The target was a Coenzyme Q-binding protein COQ10 START domain-containing protein from Actinomycetes.

Target sequence: MAVSVSNEFDINAPLSVVMEVLQDVPALPDWSGPHSAAEVLTEYPDGTPDEVSITVGMVGINDTQKLKYTWTDTVCSWSLLESSQLAEQTGTYTLTEVAPDKTHVKFDLEIDLKIKLPGFLVKKGQKSAAETAKKGLTAEAERRFAQ

Starting nanobody, numbered sequentially along the chain: QVQLVESGGGLVQAGGSLRLSCAASGLTSSIYRMAWFRRAPGKEREFVAAIGWYSRRTYYADSVKGRFTISRDHAKNTVSLQMNSLRPEDTAVYYCAAVLAYTSGDLATEEAYSYWGQGTRVTVSA

Folding the sequences together gives this model.
């Protein structure tokens, strides 16, 4: 069952700060409510996450996923390696500098569920994913920048 | 213009300790990562340690793990290197390096950094 989520928002922090929050995968449970665990399994030579294990709970369903991350100067991307609940997952955060202390973020997520869910649960999950990306990432990036 | 100024170098006996500092000035944006490199006489410059500015995640060359500690002071835009249990092979000019944005690559290479200090000399006597 294919599901897509997209959201766009601005963060009052530099692009480098937003990128560093995204690269700090072990901190994900600290700012993302649906995430209960996050661990970097392997790293690229630049110290950024390569393979990651996360545990996420949404609409009463918990899933532990193994993900493959890729990075450019302005894009955080991931794809699914292993999951009990998902057949496929791809996601991106695309960052654009609006001003030295302001970053535009585009969040895109595509998943393919192994089972079918009722439409109201799908919509609830889409809304939760979009709100987590917007509110959680914004709060954490702005908190780090202000320190 | 971005300037990096190292301090704290000197002469120390083997087994001793030294603390290096590097102050960044002229910044127009946030620091992404800072690092220390060193050049021993007759050798090429090599990676010592790095720190992510906001994550505070640290990285060390194998030769210094457990002996050196990198840290940063956000308010002063300063990175420090605490060097303990010093050995004669730690004798080198130590260089501070910085980059203001993420760029993919190897963080232990000179190409990962855009700004460099002039260096501070550390001599470890037997």
């Amino acid at each position: 069952m294919a599901v897509s989520v997209s959201n766009e928002f601005d963060i009052n922090a530099p692009l480098s700060v937003v990128m560093e929050v995204l690269q700090d995968v072990p901190a994900l449970p600290d700012w993302s409510g649906p995430h209960s665990a996050a661990e970097v399994l392997t790293e690229y030579p630049d110290g950024t996450p390569d393979e990651v294990s996360i545990t996420v709970g949404m609409v009463g369903i918990n899933d532990t996923q193994k993900l493959k991350y890729t990075w450019t100067d302005t894009v955080c991307s991931w794809s699914l390696l292993e999951s009990s609940q998902l057949a496929e997952q791809t996601g991106t955060y695309t960052l654009t500098e609006v001003a030295p202390d302001k970053t535009h973020v585009k969040f895109d997520l595509e998943i393919d569920l192994k089972i079918k869910l009722p439409g109201f649960l799908v919509k609830k999950g889409q809304k939760s994913a979009a709100e987590t990306a917007k509110k959680g990432l914004t709060a954490e990036a702005e908190r780090r920048f202000a320190q | 213009q971005v300037q990096l100024v190292e301090s704290g170098g000197g002469l120390v006996q083997a087994g001793g300790s030294l603390r290096l500092s590097c102050a960044a000035s002229g910044l127009t944006s946030s620091i992404y990562r800072m690092a220390w490199f060193r050049r021993a006489p007759g050798k090429e410059r090599e990676f010592v340690a790095a720190i992510g500015w906001y994550s505070r995640r640290t990285y060390y060359a194998d030769s210094v793990k457990g002996r050196f500690t990198i840290s940063r002071d956000h308010a002063k835009n300063t990175v420090s290197l605490q060097m303990n249990s010093l050995r004669p092979e730690d004798t080198a000019v130590y260089y501070c390096a910085a980059v203001l944005a993420y760029t993919s690559g190897d963080l232990a290479t000179e190409e990962a950094y855009s700004y460099w200090g002039q260096g501070t000399r550390v001599t470890v006597s037997a």

All structures and outcomes here were computed rather than measured, and real binding may differ.

## Design 1: Tyr54 and Tyr102

With histidine in place of Tyr54 and glutamine in place of Tyr102, the nanobody's predicted binding was far weaker. In CDR2, Tyr54 had lain against target Val17, Glu20 and Arg144. In CDR3, Tyr102 had covered a patch including target Met19, Gln23 and Trp71 and hydrogen-bonded to Asp46. The variant could not be placed reliably, perhaps because smaller side chains filled these sites poorly. The starting design remained the current lead.

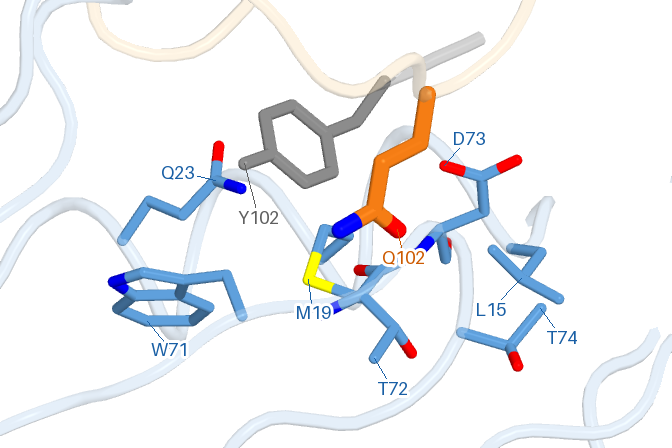
Glutamine (orange) in place of Tyr102 (gray), overlaid on the earlier pose near target Met19, Gln23 and Trp71 (blue). These views use one predicted model apiece and draw its polar contacts as dashes; the text follows the consensus of the predictions, so the two can differ.

## Design 2: Tyr32 and Ser55

Asparagine in place of both Tyr32 and Ser55 made the modelled interaction much weaker, with no dependable pose. Tyr32, in CDR1, had hydrogen-bonded to target Gln23, and the Ser55 backbone to target Glu20. Either edit could have been responsible.

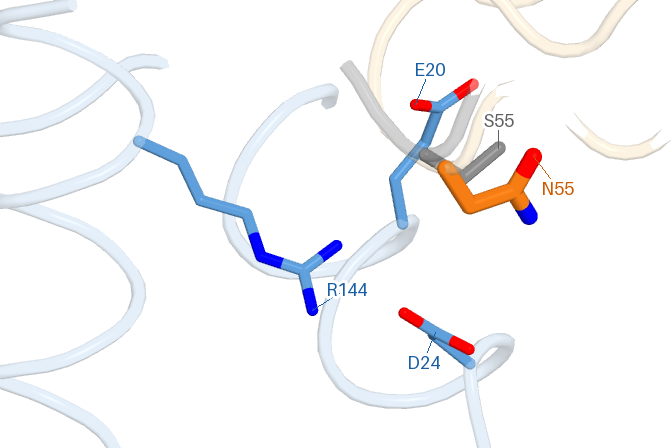
Asparagine in place of Ser55, with target Glu20, Asp24 and Arg144.

## Design 3: Ala101 and Ser104

CDR3 received tyrosine in place of Ala101 and histidine in place of Ser104, and the modelled interface deteriorated. Both original residues had only grazed the target, as did the new tyrosine. His104 gained a backbone hydrogen bond to target Asp73, so the contacts did not explain the decline.

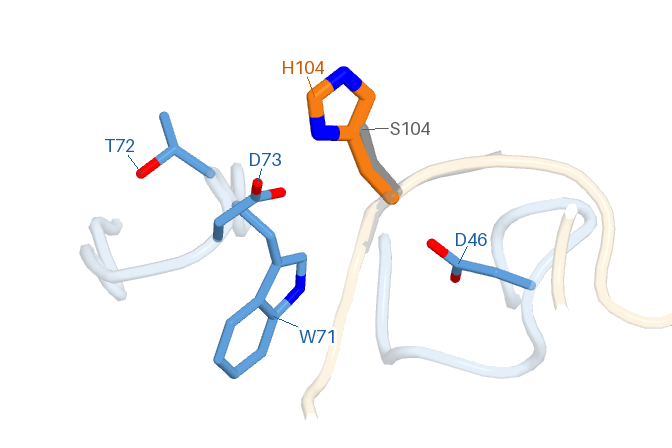
Histidine in place of Ser104, near target Asp46 and Asp73.

## Design 4: Arg56

Glutamate in place of Arg56 left predicted binding about the same and was not kept. Neither side chain at this CDR2 position touched the target steadily, which probably explained why reversing the charge mattered so little.

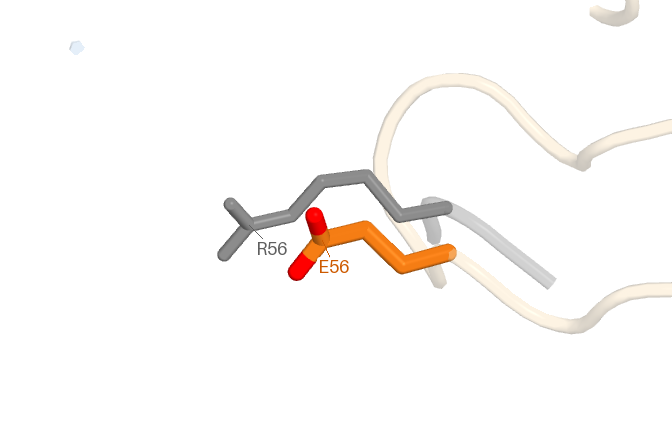
Glutamate in place of Arg56, with no target residue close enough to draw.

## Design 5: Ser55 and Tyr102

The modelled interaction became far weaker with asparagine in place of Ser55 and valine in place of Tyr102. No reliable pose emerged. Valine lacked the broad ring and the hydroxyl of tyrosine, but asparagine had also featured in Design 2, so the cause stayed ambiguous.

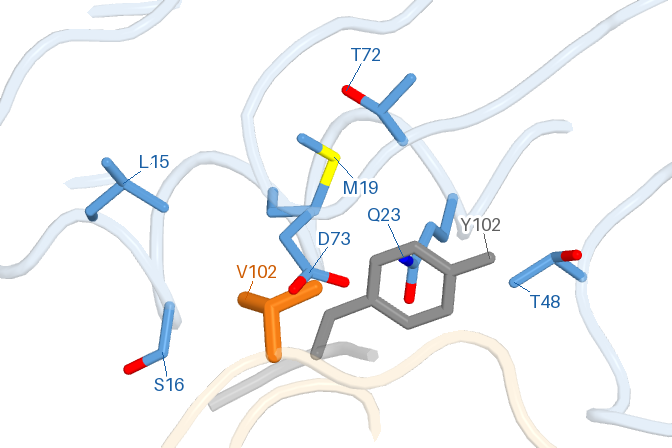
Valine in place of Tyr102, near target Met19, Gln23 and Asp73.

## Design 6: Thr103 and Asp106

Serine in place of Thr103 and tyrosine in place of Asp106 left the modelled interface essentially unchanged. Position 103 still brushed target Asp46 and Asp73, and position 106 still rested on target Pro45, its larger side chain finding no new partner. Neither edit was retained.

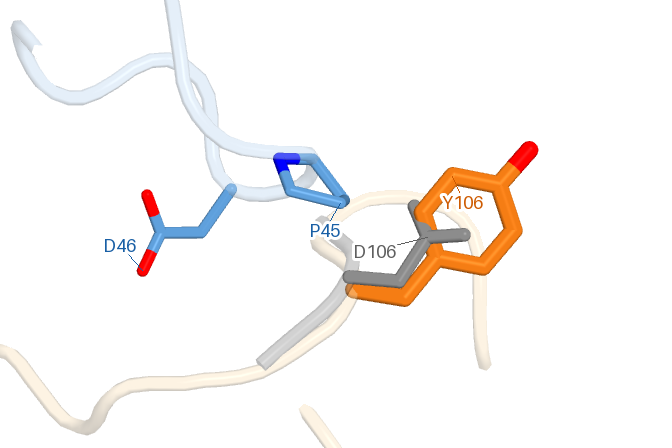
Tyrosine in place of Asp106, beside target Pro45 and Asp46.

## Design 7: Gly105 and Asp106

With serine in place of both Gly105 and Asp106, predicted binding was stronger, and this became the current lead. Ser106 hydrogen-bonded to the backbone of target Pro45, although position 105 lost its backbone bonds to target Asp46 and binder Tyr102 lost contact with target Met19 and Gln23. Removing a negative charge near Asp46 may have helped, but doing so had brought no gain in Design 6.

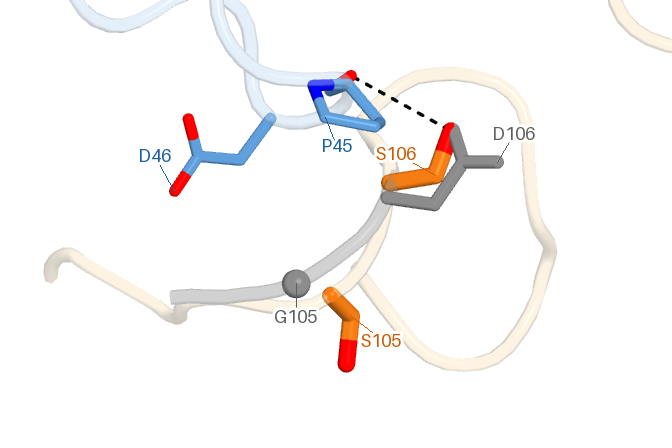
Serines in place of Gly105 and Asp106, beside target Pro45 and Asp46.

## Design 8: Gly52

Tryptophan in place of Gly52 improved the modelled interface and was carried forward. This CDR2 glycine had scarcely reached target Glu20, whereas the indole lay against both Glu20 and Gly47, probably filling space between a target helix and loop. Binder Arg57 also took over from Tyr59 in hydrogen-bonding to the Gly47 backbone.

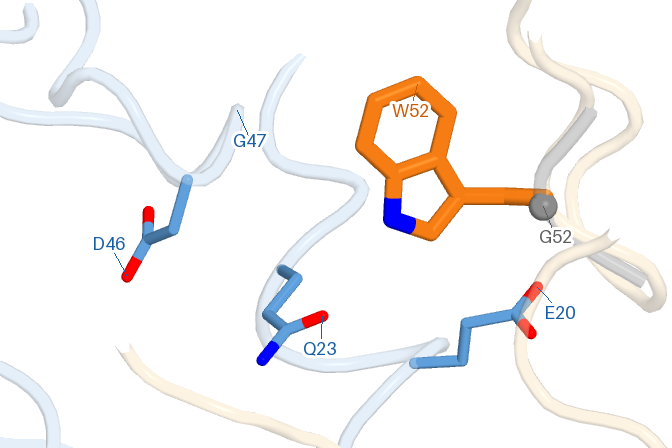
Tryptophan in place of Gly52, near target Glu20 and Gly47.

## Design 9: Tyr32 and Ser104

Arginine in place of Tyr32 and glycine in place of Ser104 gave much weaker predicted binding than the current lead, and no trustworthy pose. Tyr32 had nestled against target Glu20 and Gln23, while Ser104 only skimmed target Asp46. Losing the ring was a plausible cause, though glycine might also have loosened CDR3.

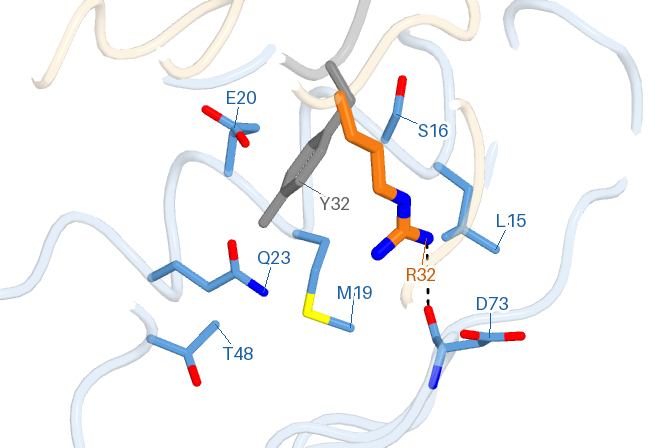
Arginine in place of Tyr32, near target Ser16, Glu20 and Gln23.

## Design 10: Tyr54

The modelled interface deteriorated sharply with arginine in place of Tyr54. In the current lead, the tyrosine touched target Val17, Glu20, Arg144 and Phe145. The variant docked differently, with Arg54 forming a salt bridge to target Glu39. A positive charge probably suited neither the partly hydrophobic original site nor its arginine.

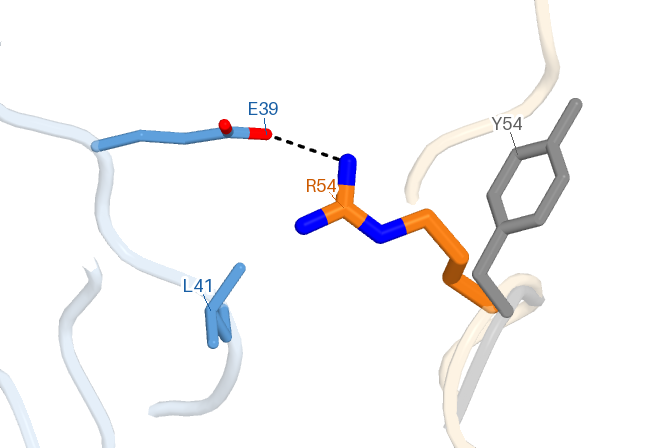
Arginine in place of Tyr54, near target Glu39 and Leu41, with the old binder overlaid on the new pose.

## Design 11: Arg33 and Ser106

Proline in place of Arg33 and alanine in place of Ser106 greatly weakened the modelled interaction, leaving the pose uncertain. Arg33 had hydrogen-bonded to the backbone of target Asp46, and Ser106 had leaned on target Pro45. Proline could not donate that bond and may have distorted CDR1, but it was not tested alone.

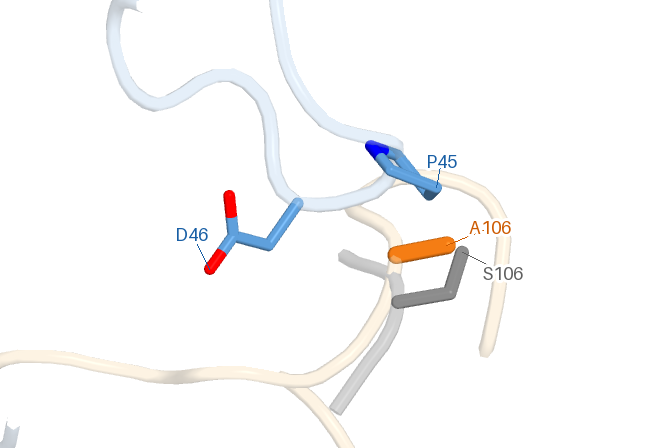
Alanine in place of Ser106, beside target Pro45 and Asp46.

## Design 12: Arg56 and Ser104

Glutamate in place of Arg56 and proline in place of Ser104 strengthened the modelled interaction, and both entered the current lead. Glu56 again had no steady partner. Pro104 lightly touched target Trp71 and Asp73 as well as Asp46, and binder Tyr102 regained target Met19 and Gln23. Proline may have steadied CDR3, since the glutamate alone had been neutral, albeit in an earlier background.

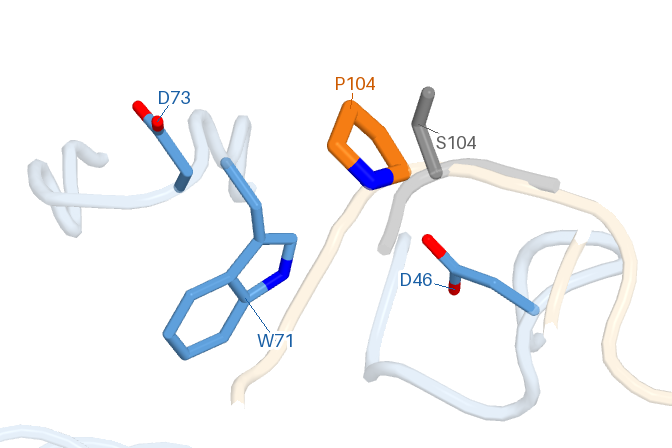
Proline in place of Ser104, near target Asp46, Trp71 and Asp73.

## Design 13: Trp53 and Tyr54

With tyrosine in place of Trp53 and lysine in place of Tyr54, predicted binding was far weaker. Both positions lost their backbone hydrogen bonds to target Glu20 as the pose changed, and Lys54 paired with target Glu39. As in Design 10, a new salt bridge apparently could not make up for the original contacts.

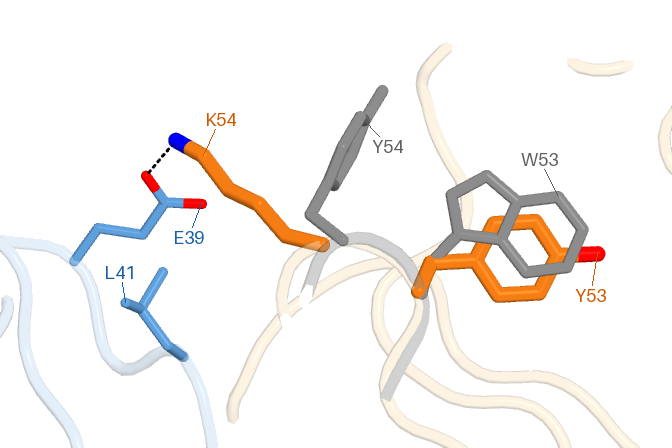
Tyrosine in place of Trp53 and lysine in place of Tyr54, with target Glu39 and Leu41 and the old binder overlaid on the new pose.

## Design 14: Ser55

Aspartate in place of Ser55 weakened the modelled interaction. The serine had sat by target Glu20 and Asp24, where another carboxylate would probably be repelled. The nanobody shifted, yet Asp55 still ended up near a like charge, target Glu51.

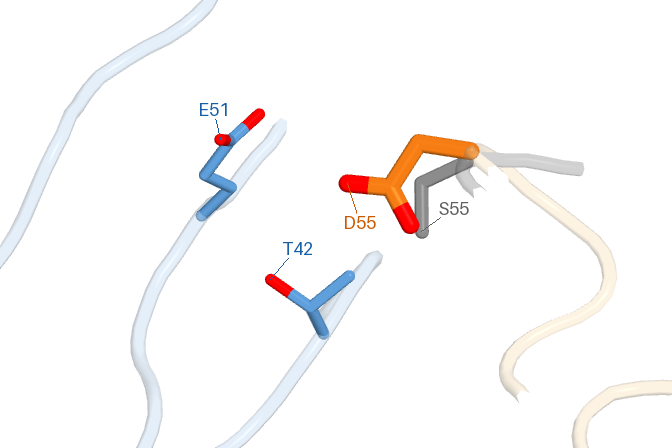
Aspartate in place of Ser55, near target Thr42 and Glu51, with the old binder overlaid on the new pose.

## Design 15: Tyr32

Histidine in place of Tyr32 caused a large deterioration of the modelled interface. The smaller ring stayed against target Glu20 and even hydrogen-bonded to it, but lost both the packing and the hydrogen bond with target Gln23. New contacts elsewhere did not compensate, suggesting that tyrosine's reach mattered.

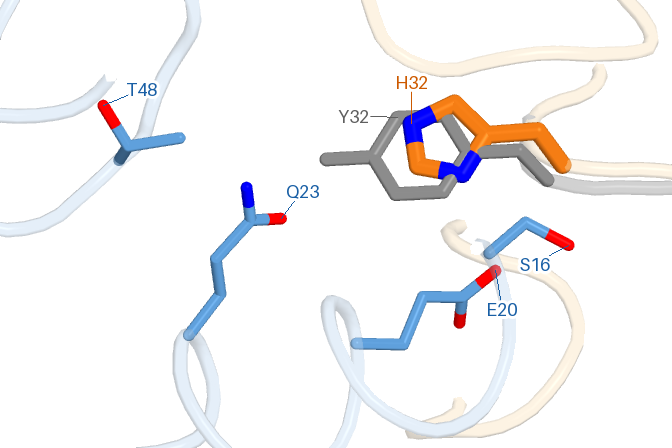
Histidine in place of Tyr32, near target Glu20 and Gln23.

## Design 16: Tyr102 and Ser105

Serine in place of Tyr102 and arginine in place of Ser105 left predicted binding much weaker and the pose unresolved. Serine was probably too small to span tyrosine's broad patch, while arginine added bulk where Ser105 had merely grazed target Asp46. Their effects could not be separated.

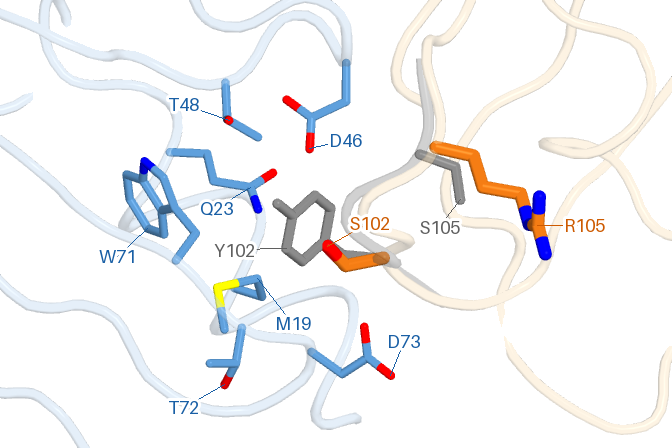
Serine in place of Tyr102 and arginine in place of Ser105, near target Gln23, Asp46 and Trp71.

## What the predictions favored

Design 12 was the best overall, with far stronger predicted binding than the start. It carried Trp52, Glu56, Pro104, Ser105 and Ser106.

Final sequence: QVQLVESGGGLVQAGGSLRLSCAASGLTSSIYRMAWFRRAPGKEREFVAAIWWYSERTYYADSVKGRFTISRDHAKNTVSLQMNSLRPEDTAVYYCAAVLAYTPSSLATEEAYSYWGQGTRVTVSA

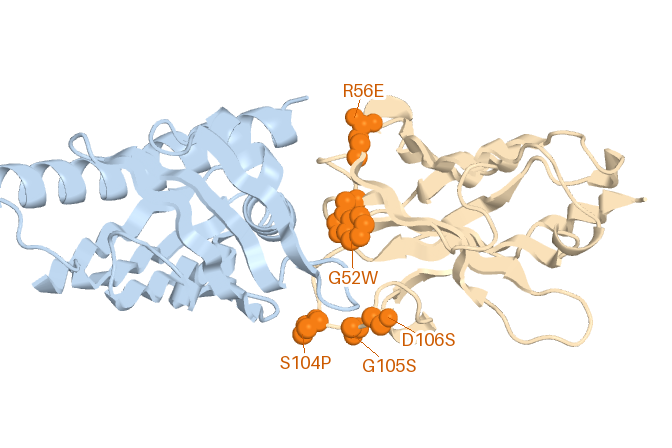
The final complex, with the target pale blue, the binder pale orange and side chains that differ from the start as orange spheres.

The predictions favored aromatic binder residues along the target helix bearing Glu20 and Gln23: tyrosines at 32 and 54, and tryptophan at 52. The backbone of binder residues 53 to 55 held Glu20, and binder Arg57 paired with target Glu43. In CDR3, Tyr102 spanned the broadest patch and Leu107 bonded backbone to backbone with target Pro45. Proline at 104 and serines at 105 and 106 suited this loop, though each arrived in a paired edit.

The changes to avoid, by these predictions, were positive charge at 54, negative charge at 55 and replacing Tyr32. Every design lacking Tyr102 also fared far worse, although each carried a second edit. New hydrogen bonds or salt bridges did not rescue designs that gave up the aromatic contacts.